A phenylalanine on a strand of the target, a eukaryotic NTF2 domain-containing protein, offers a binder both its ring and its backbone. Beside it runs a helix whose nonpolar side chains are bordered by charged ones.

The target sequence is: MEEQIDLVGKAFADHYYHLFDNDRPALSSLYKPSSMLTFEGHKRQGVEDITAKLTSLPFDQCRHVINTIDSQPSFSGGIVVFISGSLQLPGEEHHLRFSQMFHLIPMLEGNFYVQNDIFRLNYG

The starting nanobody is: EVQLVESGGGLVKPGGSLRLSCAASGFTISRSYNAWFRQAPGKEREFVSAIERRGTIRYVDSVKGRFTISRDNAKNSLYLQMNSLRAEDTAVYYCAAVVGRPGRSGLTLYWGQGTLVTVSS

Co-folded model of the target and the binder:
């Protein structure tokens, strides 16, 4: 039970950042019209607006390095995933630290989509 | 259609070995997060081992040094080599994969039907 939630959370984070770092437009497949992204305080809702925000970010050729992943079940049959790590940008010697939360919701077919997505760069 | 089919379970004496196989169809196993779980009678399903998309491997402490996870991309299959088996390894072993399918949104956790491993004198 707890291990299944950990499996999904880890697999999701790996898949998400692989797409982000290598095929950012493909991230659209993880969201639904009800999904919401808050990126550094800026809110977007729905597949088109979220994808447009993510693809507009100046993170070409970035590499996410995951430090920690924590996963918990939620009341809606969902999974809350909290990630901390660093973001490496080309031409930058200093890594940016980040935190990100995903709330994954199961669908009838057994797949998970992102209902909520909150991303923060962590200064300091 | 995505399927995971486990095989290779059976009855084995303590100290023996078994090799479990998981044949994947409907997706490419090397592009997914792959894992083995097991469930002993009367207990919850527990994690055994995983191999990530990029090849990073994890094991539960109780099997480290005895079990080896691998995959064969040409055969689209996941394996678990189990050596030095103990009575506490008796369980139904399940193959699992988290997969993003073309033409479908999101990621899906798929399970096989399981293969029984019995370690007994």
């Amino acid at each position: 039970m707890e291990e299944q939630i950990d499996l999904v959370g880890k697999a999701f984070a790996d898949h998400y950042y692989h797409l982000f770092d290598n095929d950012r437009p493909a991230l659209s497949s993880l969201y639904k019209p009800s999904s919401m992204l808050t990126f550094e305080g800026h809110k977007r809702q729905g597949v088109e607006d979220i994808t447009a925000k993510l693809t507009s970010l100046p993170f070409d050729q970035c590499r996410h390095v995951i430090n920690t992943i924590d996963s918990q079940p939620s009341f809606s049959g969902g999974i809350v995933v909290f990630i901390s790590g660093s973001l490496q940008l080309p031409g930058e010697e200093h890594h940016l630290r980040f935190s990100q939360m995903f709330h994954l919701i199961p669908m009838l077919e057994g797949n998970f989509y992102v209902q909520n997505d909150i991303f923060r760069l962590n200064y300091g | 259609e995505v399927q995971l089919v486990e095989s290779g379970g059976g009855l084995v004496k303590p100290g023996g070995s078994l090799r479990l196989s998981c044949a994947a169809s409907g997706f490419t196993i090397s592009r997914s997060y792959n894992a083995w779980f097991r469930q002993a009678p009367g207990k919850e399903r527990e994690f055994v081992s995983a191999i990530e998309r990029r090849g990073t491997i994890r094991y539960v402490d109780s099997v480290k040094g005895r079990f080896t996870i691998s995959r064969d991309n040409a055969k689209n299959s996941l394996y678990l080599q189990m050596n030095s088996l103990r009575a506490e390894d008796t369980a139904v072993y399940y193959c699992a994969a988290v997969v993003g399918r073309p033409g479908r949104s999101g990621l899906t956790l798929y399970w096989g039907q399981g293969t029984l491993v019995t370690v007994s004198s």

Every structure and binding outcome here comes from computation, not from experiment. Residues are numbered sequentially along each chain, without an antibody numbering scheme.

At the start, the binder's Y33, V98 and L109 cover the target helix around L7, V8 and A11, while framework aromatics meet target E3 and Q4. Binder L107 pairs its backbone with that strand phenylalanine, target F112. Each round edits the parent, the best design so far.

Problem: What happens when Y33V+L107T shrinks one side chain in CDR1 and another in CDR3?

Solution: Predicted affinity falls. In the parent, Y33 rests on target L7, K10 and A11, and L107 on target F12 and H15. The variant cannot be placed reliably, so lost nonpolar coverage is only a plausible cause, and neither edit can be singled out.

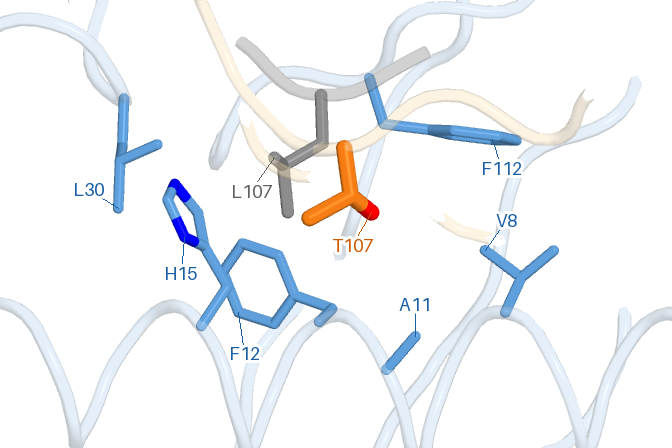
L107T near target F12, H15 and F112, with the old side chain gray, the new one orange and target residues blue. The close-ups each come from a single predicted structure, whose polar contacts are dashed; the discussion ignores those that don't recur across predictions.

Problem: How does Y33V+A35L+L109W fare, shifting bulk within CDR1 and adding some to CDR3?

Solution: It is predicted to bind worse. The parent's A35 grazes target L7, and its L109 lies against target V8. Larger groups may crowd the helix while valine gives up the ring's reach, but no dependable pose shows this.

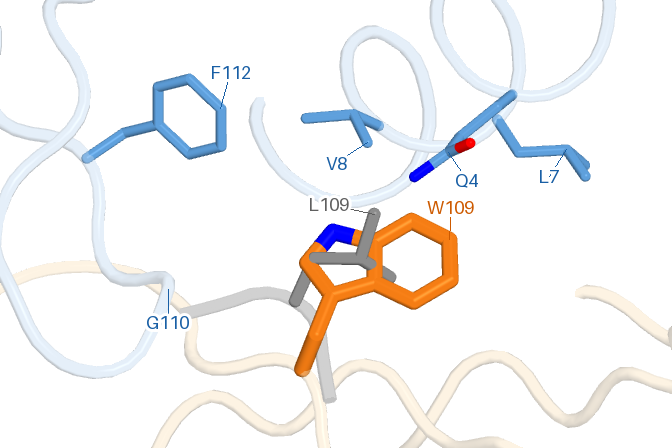
L109W beside target Q4, L7, V8 and F112.

Problem: What comes of adding aromatic rings to CDR2 and CDR3 with R53Y+V98W?

Solution: Computed binding goes down. Beforehand, R53 skims target D14, H15 and H18, and V98 sits on target L7 and A11. Tryptophan may be too large there, though the variant's placement is uncertain and either edit could be responsible.

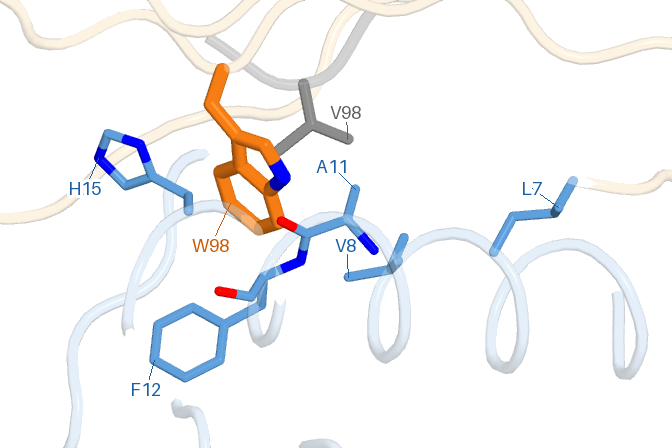
V98W with target L7, V8, A11, F12 and H15.

Problem: Does it matter if R101F trades a CDR3 charge for a ring?

Solution: Predicted binding is essentially unchanged, and the starting design remains the parent. Neither side chain keeps a lasting contact with the target in this setting.

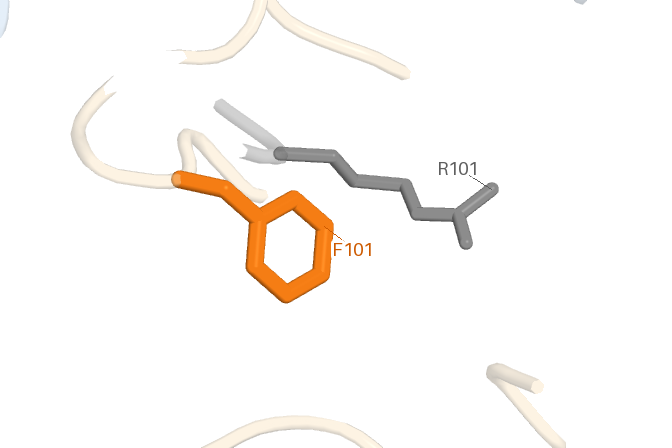
R101F, with no target residue near enough to draw.

Problem: What does Y33F+P102R+S105R do, removing a CDR1 hydroxyl and giving CDR3 two arginines?

Solution: It is predicted to strengthen binding and becomes the parent. F33 keeps the tyrosine's partners and adds target D14. Where proline had no stable contact, R102 forms a salt bridge with target D23. R105 retains serine's backbone hydrogen bond to target N111, bonds to the backbone of target Y31 and leans on target K32 and M107. Binder T108 loses target G110. Longer reach plausibly helps, but this round cannot divide the credit.

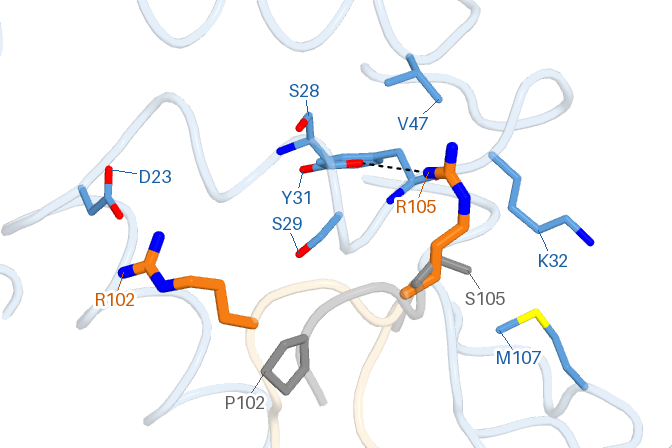
S105R and P102R with target D23, Y31, K32 and M107.

Problem: Where does R54K+G106R+L107A lead, with one edit in CDR2 and two in CDR3?

Solution: To a large predicted loss. In the parent, R54 pairs with the charge of target D14, G106 bonds backbone to backbone with target S29, and L107 covers target F12 and H15. Alanine may leave a gap and arginine may strain the loop, but the variant has no trustworthy pose.

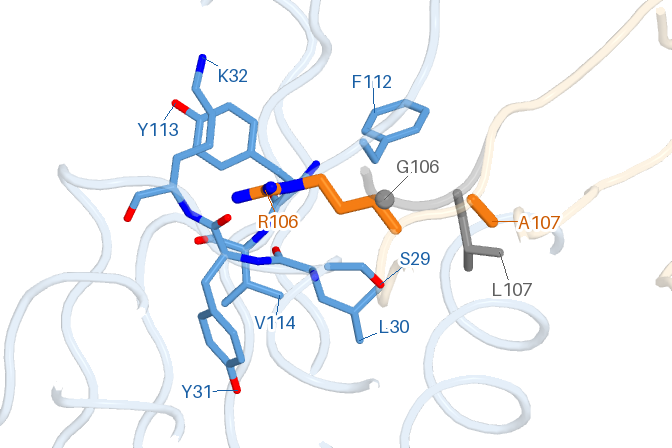
L107A and G106R, laid onto the earlier design's pose, near target S29, L30 and F112.

Problem: What if L109R alone puts a charge late in CDR3?

Solution: The edit is predicted to weaken binding. Leucine touches target Q4 and V8, whereas arginine keeps only V8, although binder L107 picks up target A11. A compact nonpolar group seems to suit this spot better.

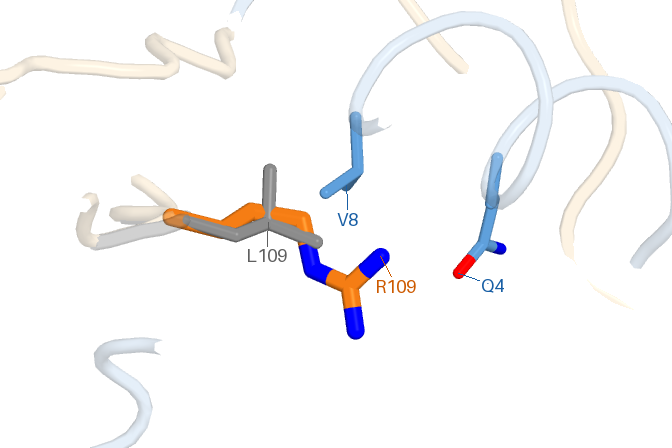
L109R next to target Q4 and V8.

Problem: How does the complex respond to E52Q+T108H, in CDR2 and CDR3?

Solution: Predicted affinity falls sharply. The parent's E52 makes a salt bridge with target K10, which neutral glutamine cannot reproduce, and T108 rests on target N111, where histidine would need more room. Without a reliable pose, both explanations remain conjecture.

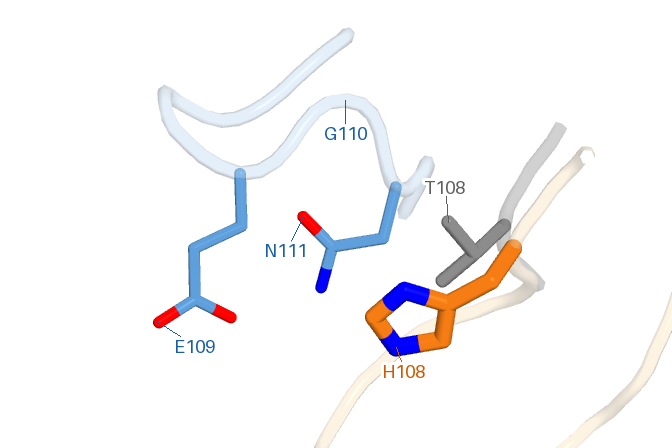
T108H by target E109, G110 and N111.

Problem: What follows from I57T+V98I, a more polar residue in CDR2 and an extra carbon in CDR3?

Solution: Computed binding goes up, and both edits carry forward. Position 57 holds no steady contact either way. I98 meets target L7, V8 and A11 as valine did, perhaps more snugly. Around it, binder F47 and A50 take over target L7 from F33 and A35, binder L107 gains target A11, and R105 loses its bond to target Y31.

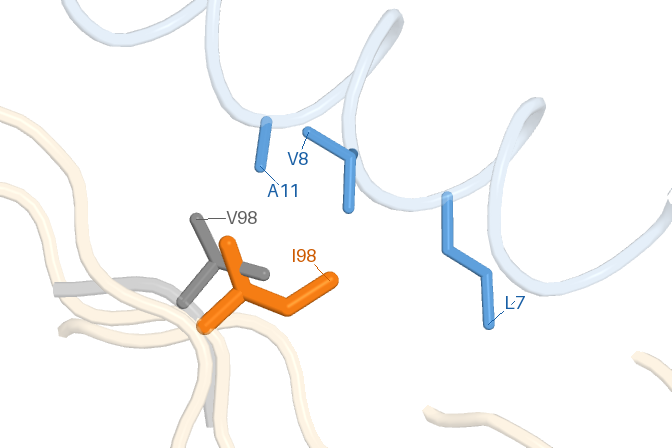
V98I against target L7, V8 and A11.

Problem: What does the reversal I98V show, with T57 left in place?

Solution: It gives a predicted loss. Valine still touches target L7, V8 and A11, but L7 returns to binder F33 and A35, and R105 regains target Y31. This isolates a benefit from isoleucine, probably through fuller packing.

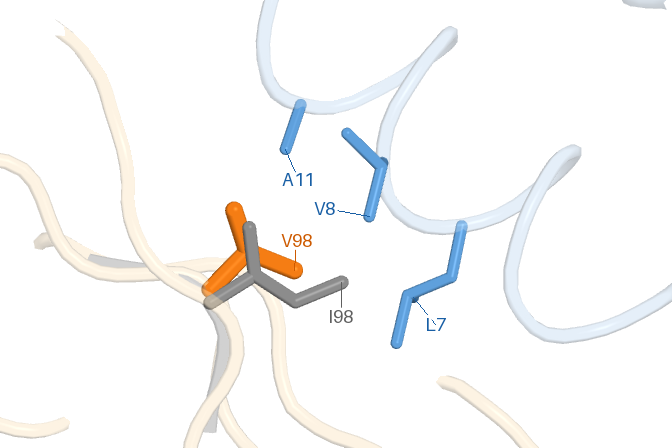
I98V against target L7, V8 and A11.

Problem: How does R101K fare, keeping the positive charge in CDR3?

Solution: The variant is predicted to bind worse. Arginine and lysine both merely brush target H15, so the contacts do not explain the difference.

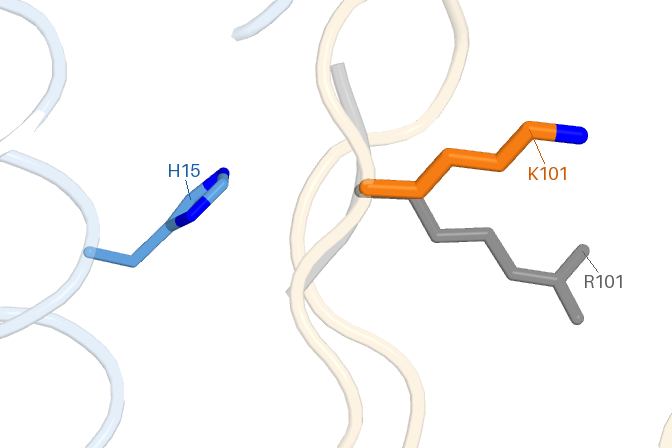
R101K near target H15.

Problem: What happens when F33H gives CDR1 a smaller, polar ring?

Solution: Computed binding goes down steeply. Phenylalanine spans target K10, A11 and D14, while histidine reaches only A11. Binder R105 also loses its backbone bond to target N111. A broad nonpolar face appears to fit this stretch of helix better.

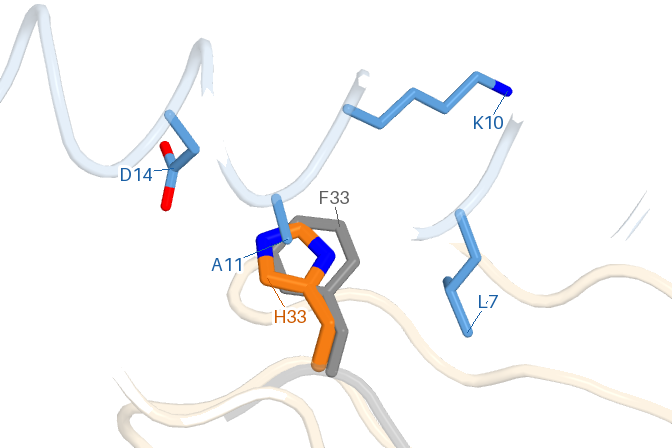
F33H with target L7, K10, A11 and D14.

Problem: And what of F33V, which is nonpolar but has no ring?

Solution: The predicted loss is again large. Valine also holds only target A11. Binder R102 gains packing on target D23, and R58 no longer sits near the like charge of target K10, yet neither compensates. Together, these rounds suggest that position 33 needs breadth, and hydrophobicity alone is insufficient.

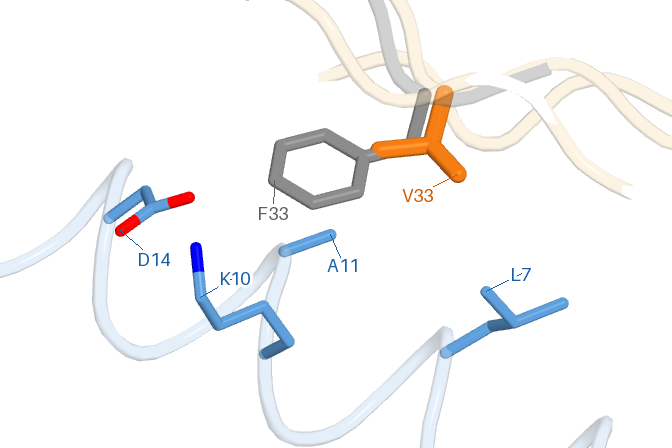
F33V with target L7, K10, A11 and D14.

Problem: What does G106V do by adding a branched side chain to CDR3?

Solution: It is predicted to weaken binding greatly. Glycine lightly touches target L30 and N111. Valine presses on N111, and the backbone bonds from binder R105 to target N111 and from binder L107 to target F112 disappear. R105 instead engages target H15, D23 and A26. The added bulk seems to pry the loop off the strand.

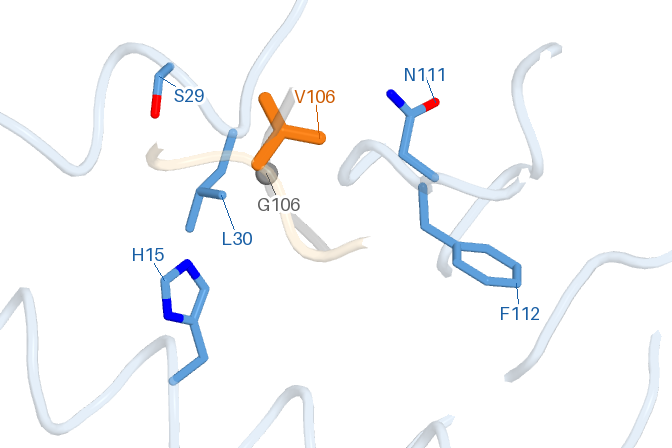
G106V among target H15, L30, N111 and F112.

Problem: How does a flexible, acidic side chain fare there, in G106E?

Solution: Predicted affinity falls far below the parent's, and no credible pose emerges. Every replacement tried fits the inference that this spot by target L30 and N111 needs glycine's small size or backbone freedom.

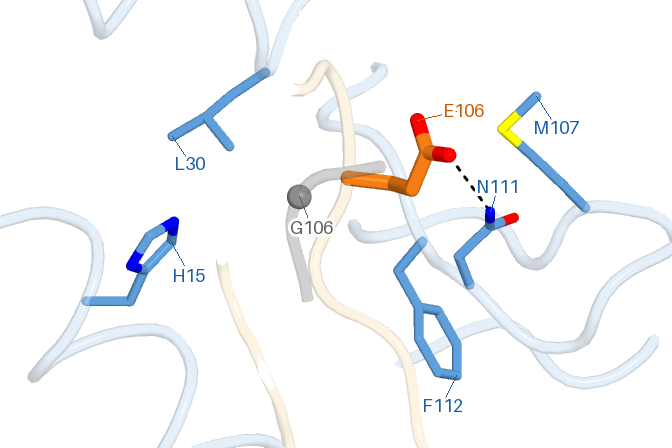
G106E among target L30, M107, N111 and F112.

Problem: What happens when R102P restores the original CDR3 proline?

Solution: Computed binding goes down. The salt bridge to target D23 vanishes, and proline finds no lasting partner. Binder L107 also leaves target A11, while R105 recovers target Y31. This single edit supports a contribution from R102, most likely through charge pairing.

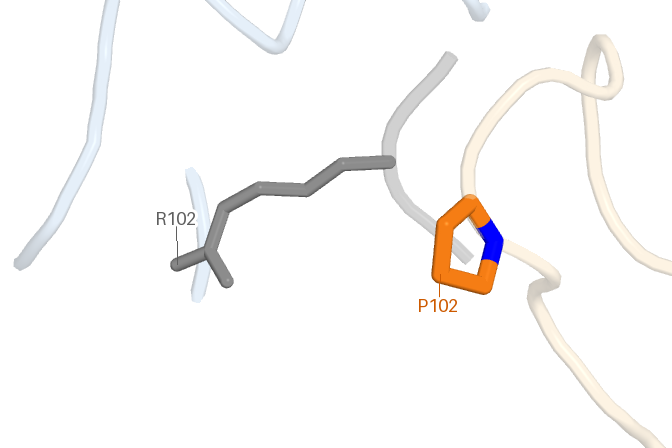
R102P, with the old binder laid onto the new pose and no target residue near enough to draw.

Problem: What does R101F do in the present parent?

Solution: It brings a large predicted gain and is kept. Arginine only grazes target H15, whereas F101 hydrogen bonds to it through the binder's backbone. The ring cannot make that bond, so it may act through loop shape. The same edit made no difference earlier, which suggests that it depends on the edits adopted since.

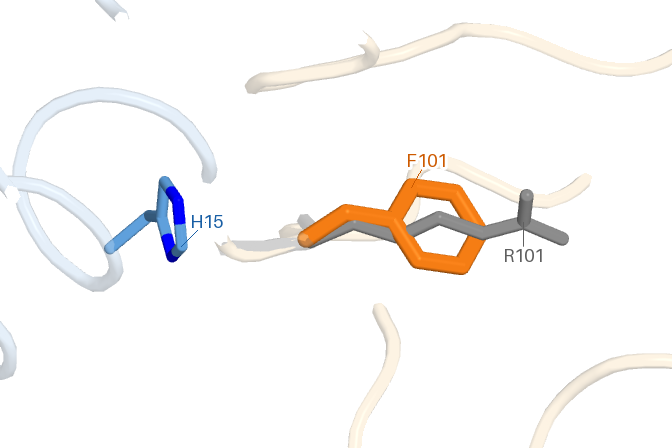
R101F near target H15.

Problem: How does G100N+F101Y+R105W fare, reworking three CDR3 positions?

Solution: It is predicted to bind far worse. N100 packs against and hydrogen bonds to target H15, which glycine only skimmed. W105 reaches target S29, K32 and M107 and makes a backbone bond to target N111, which arginine hardly touched. However, Y101 loses the bond to H15, binder R102 leaves target L19 and D23, and binder A50 leaves target L7. These losses apparently outweigh the added contacts, though no single edit can be blamed.

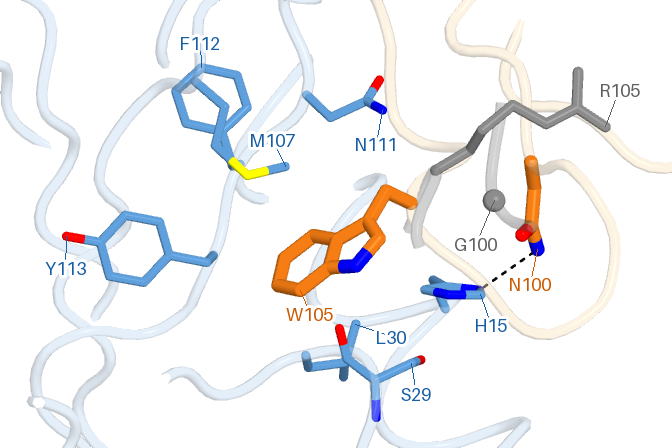
R105W and G100N with target H15, S29, M107 and N111.

The best design overall carries Y33F+I57T+V98I+R101F+P102R+S105R. It is predicted to bind far better than the start, with a confidently modelled interface.

Its sequence is: EVQLVESGGGLVKPGGSLRLSCAASGFTISRSFNAWFRQAPGKEREFVSAIERRGTTRYVDSVKGRFTISRDNAKNSLYLQMNSLRAEDTAVYYCAAIVGFRGRRGLTLYWGQGTLVTVSS

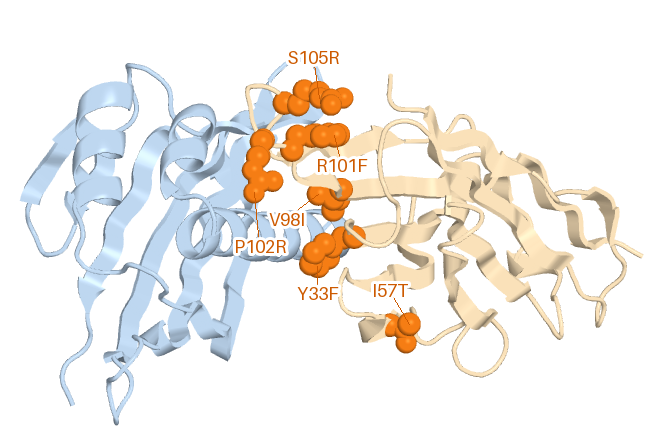
The final complex, with the target pale blue, the binder pale orange and side chains that differ from the start as orange spheres.

What, then, does this target want from a binder? Along the helix, the predictions favor fitted nonpolar cover: phenylalanine at binder position 33 over target K10, A11 and D14, isoleucine at 98 over target L7, V8 and A11, and leucine at 109 by target Q4. Opposite charges border that patch, with binder E52, R53 and R102 meeting target K10, D14 and D23 respectively, although only R102 is tested alone.

In CDR3, they favor glycine at 106, backbone pairing from binder L107 and L109 to target F112 and G110, and phenylalanine at 101 once the other retained edits are present. They disfavor a small or polar residue at 33, lysine at 101, added bulk at 106, arginine at 109, and new contacts that come at the expense of the strand pairing or the salt bridge to target D23.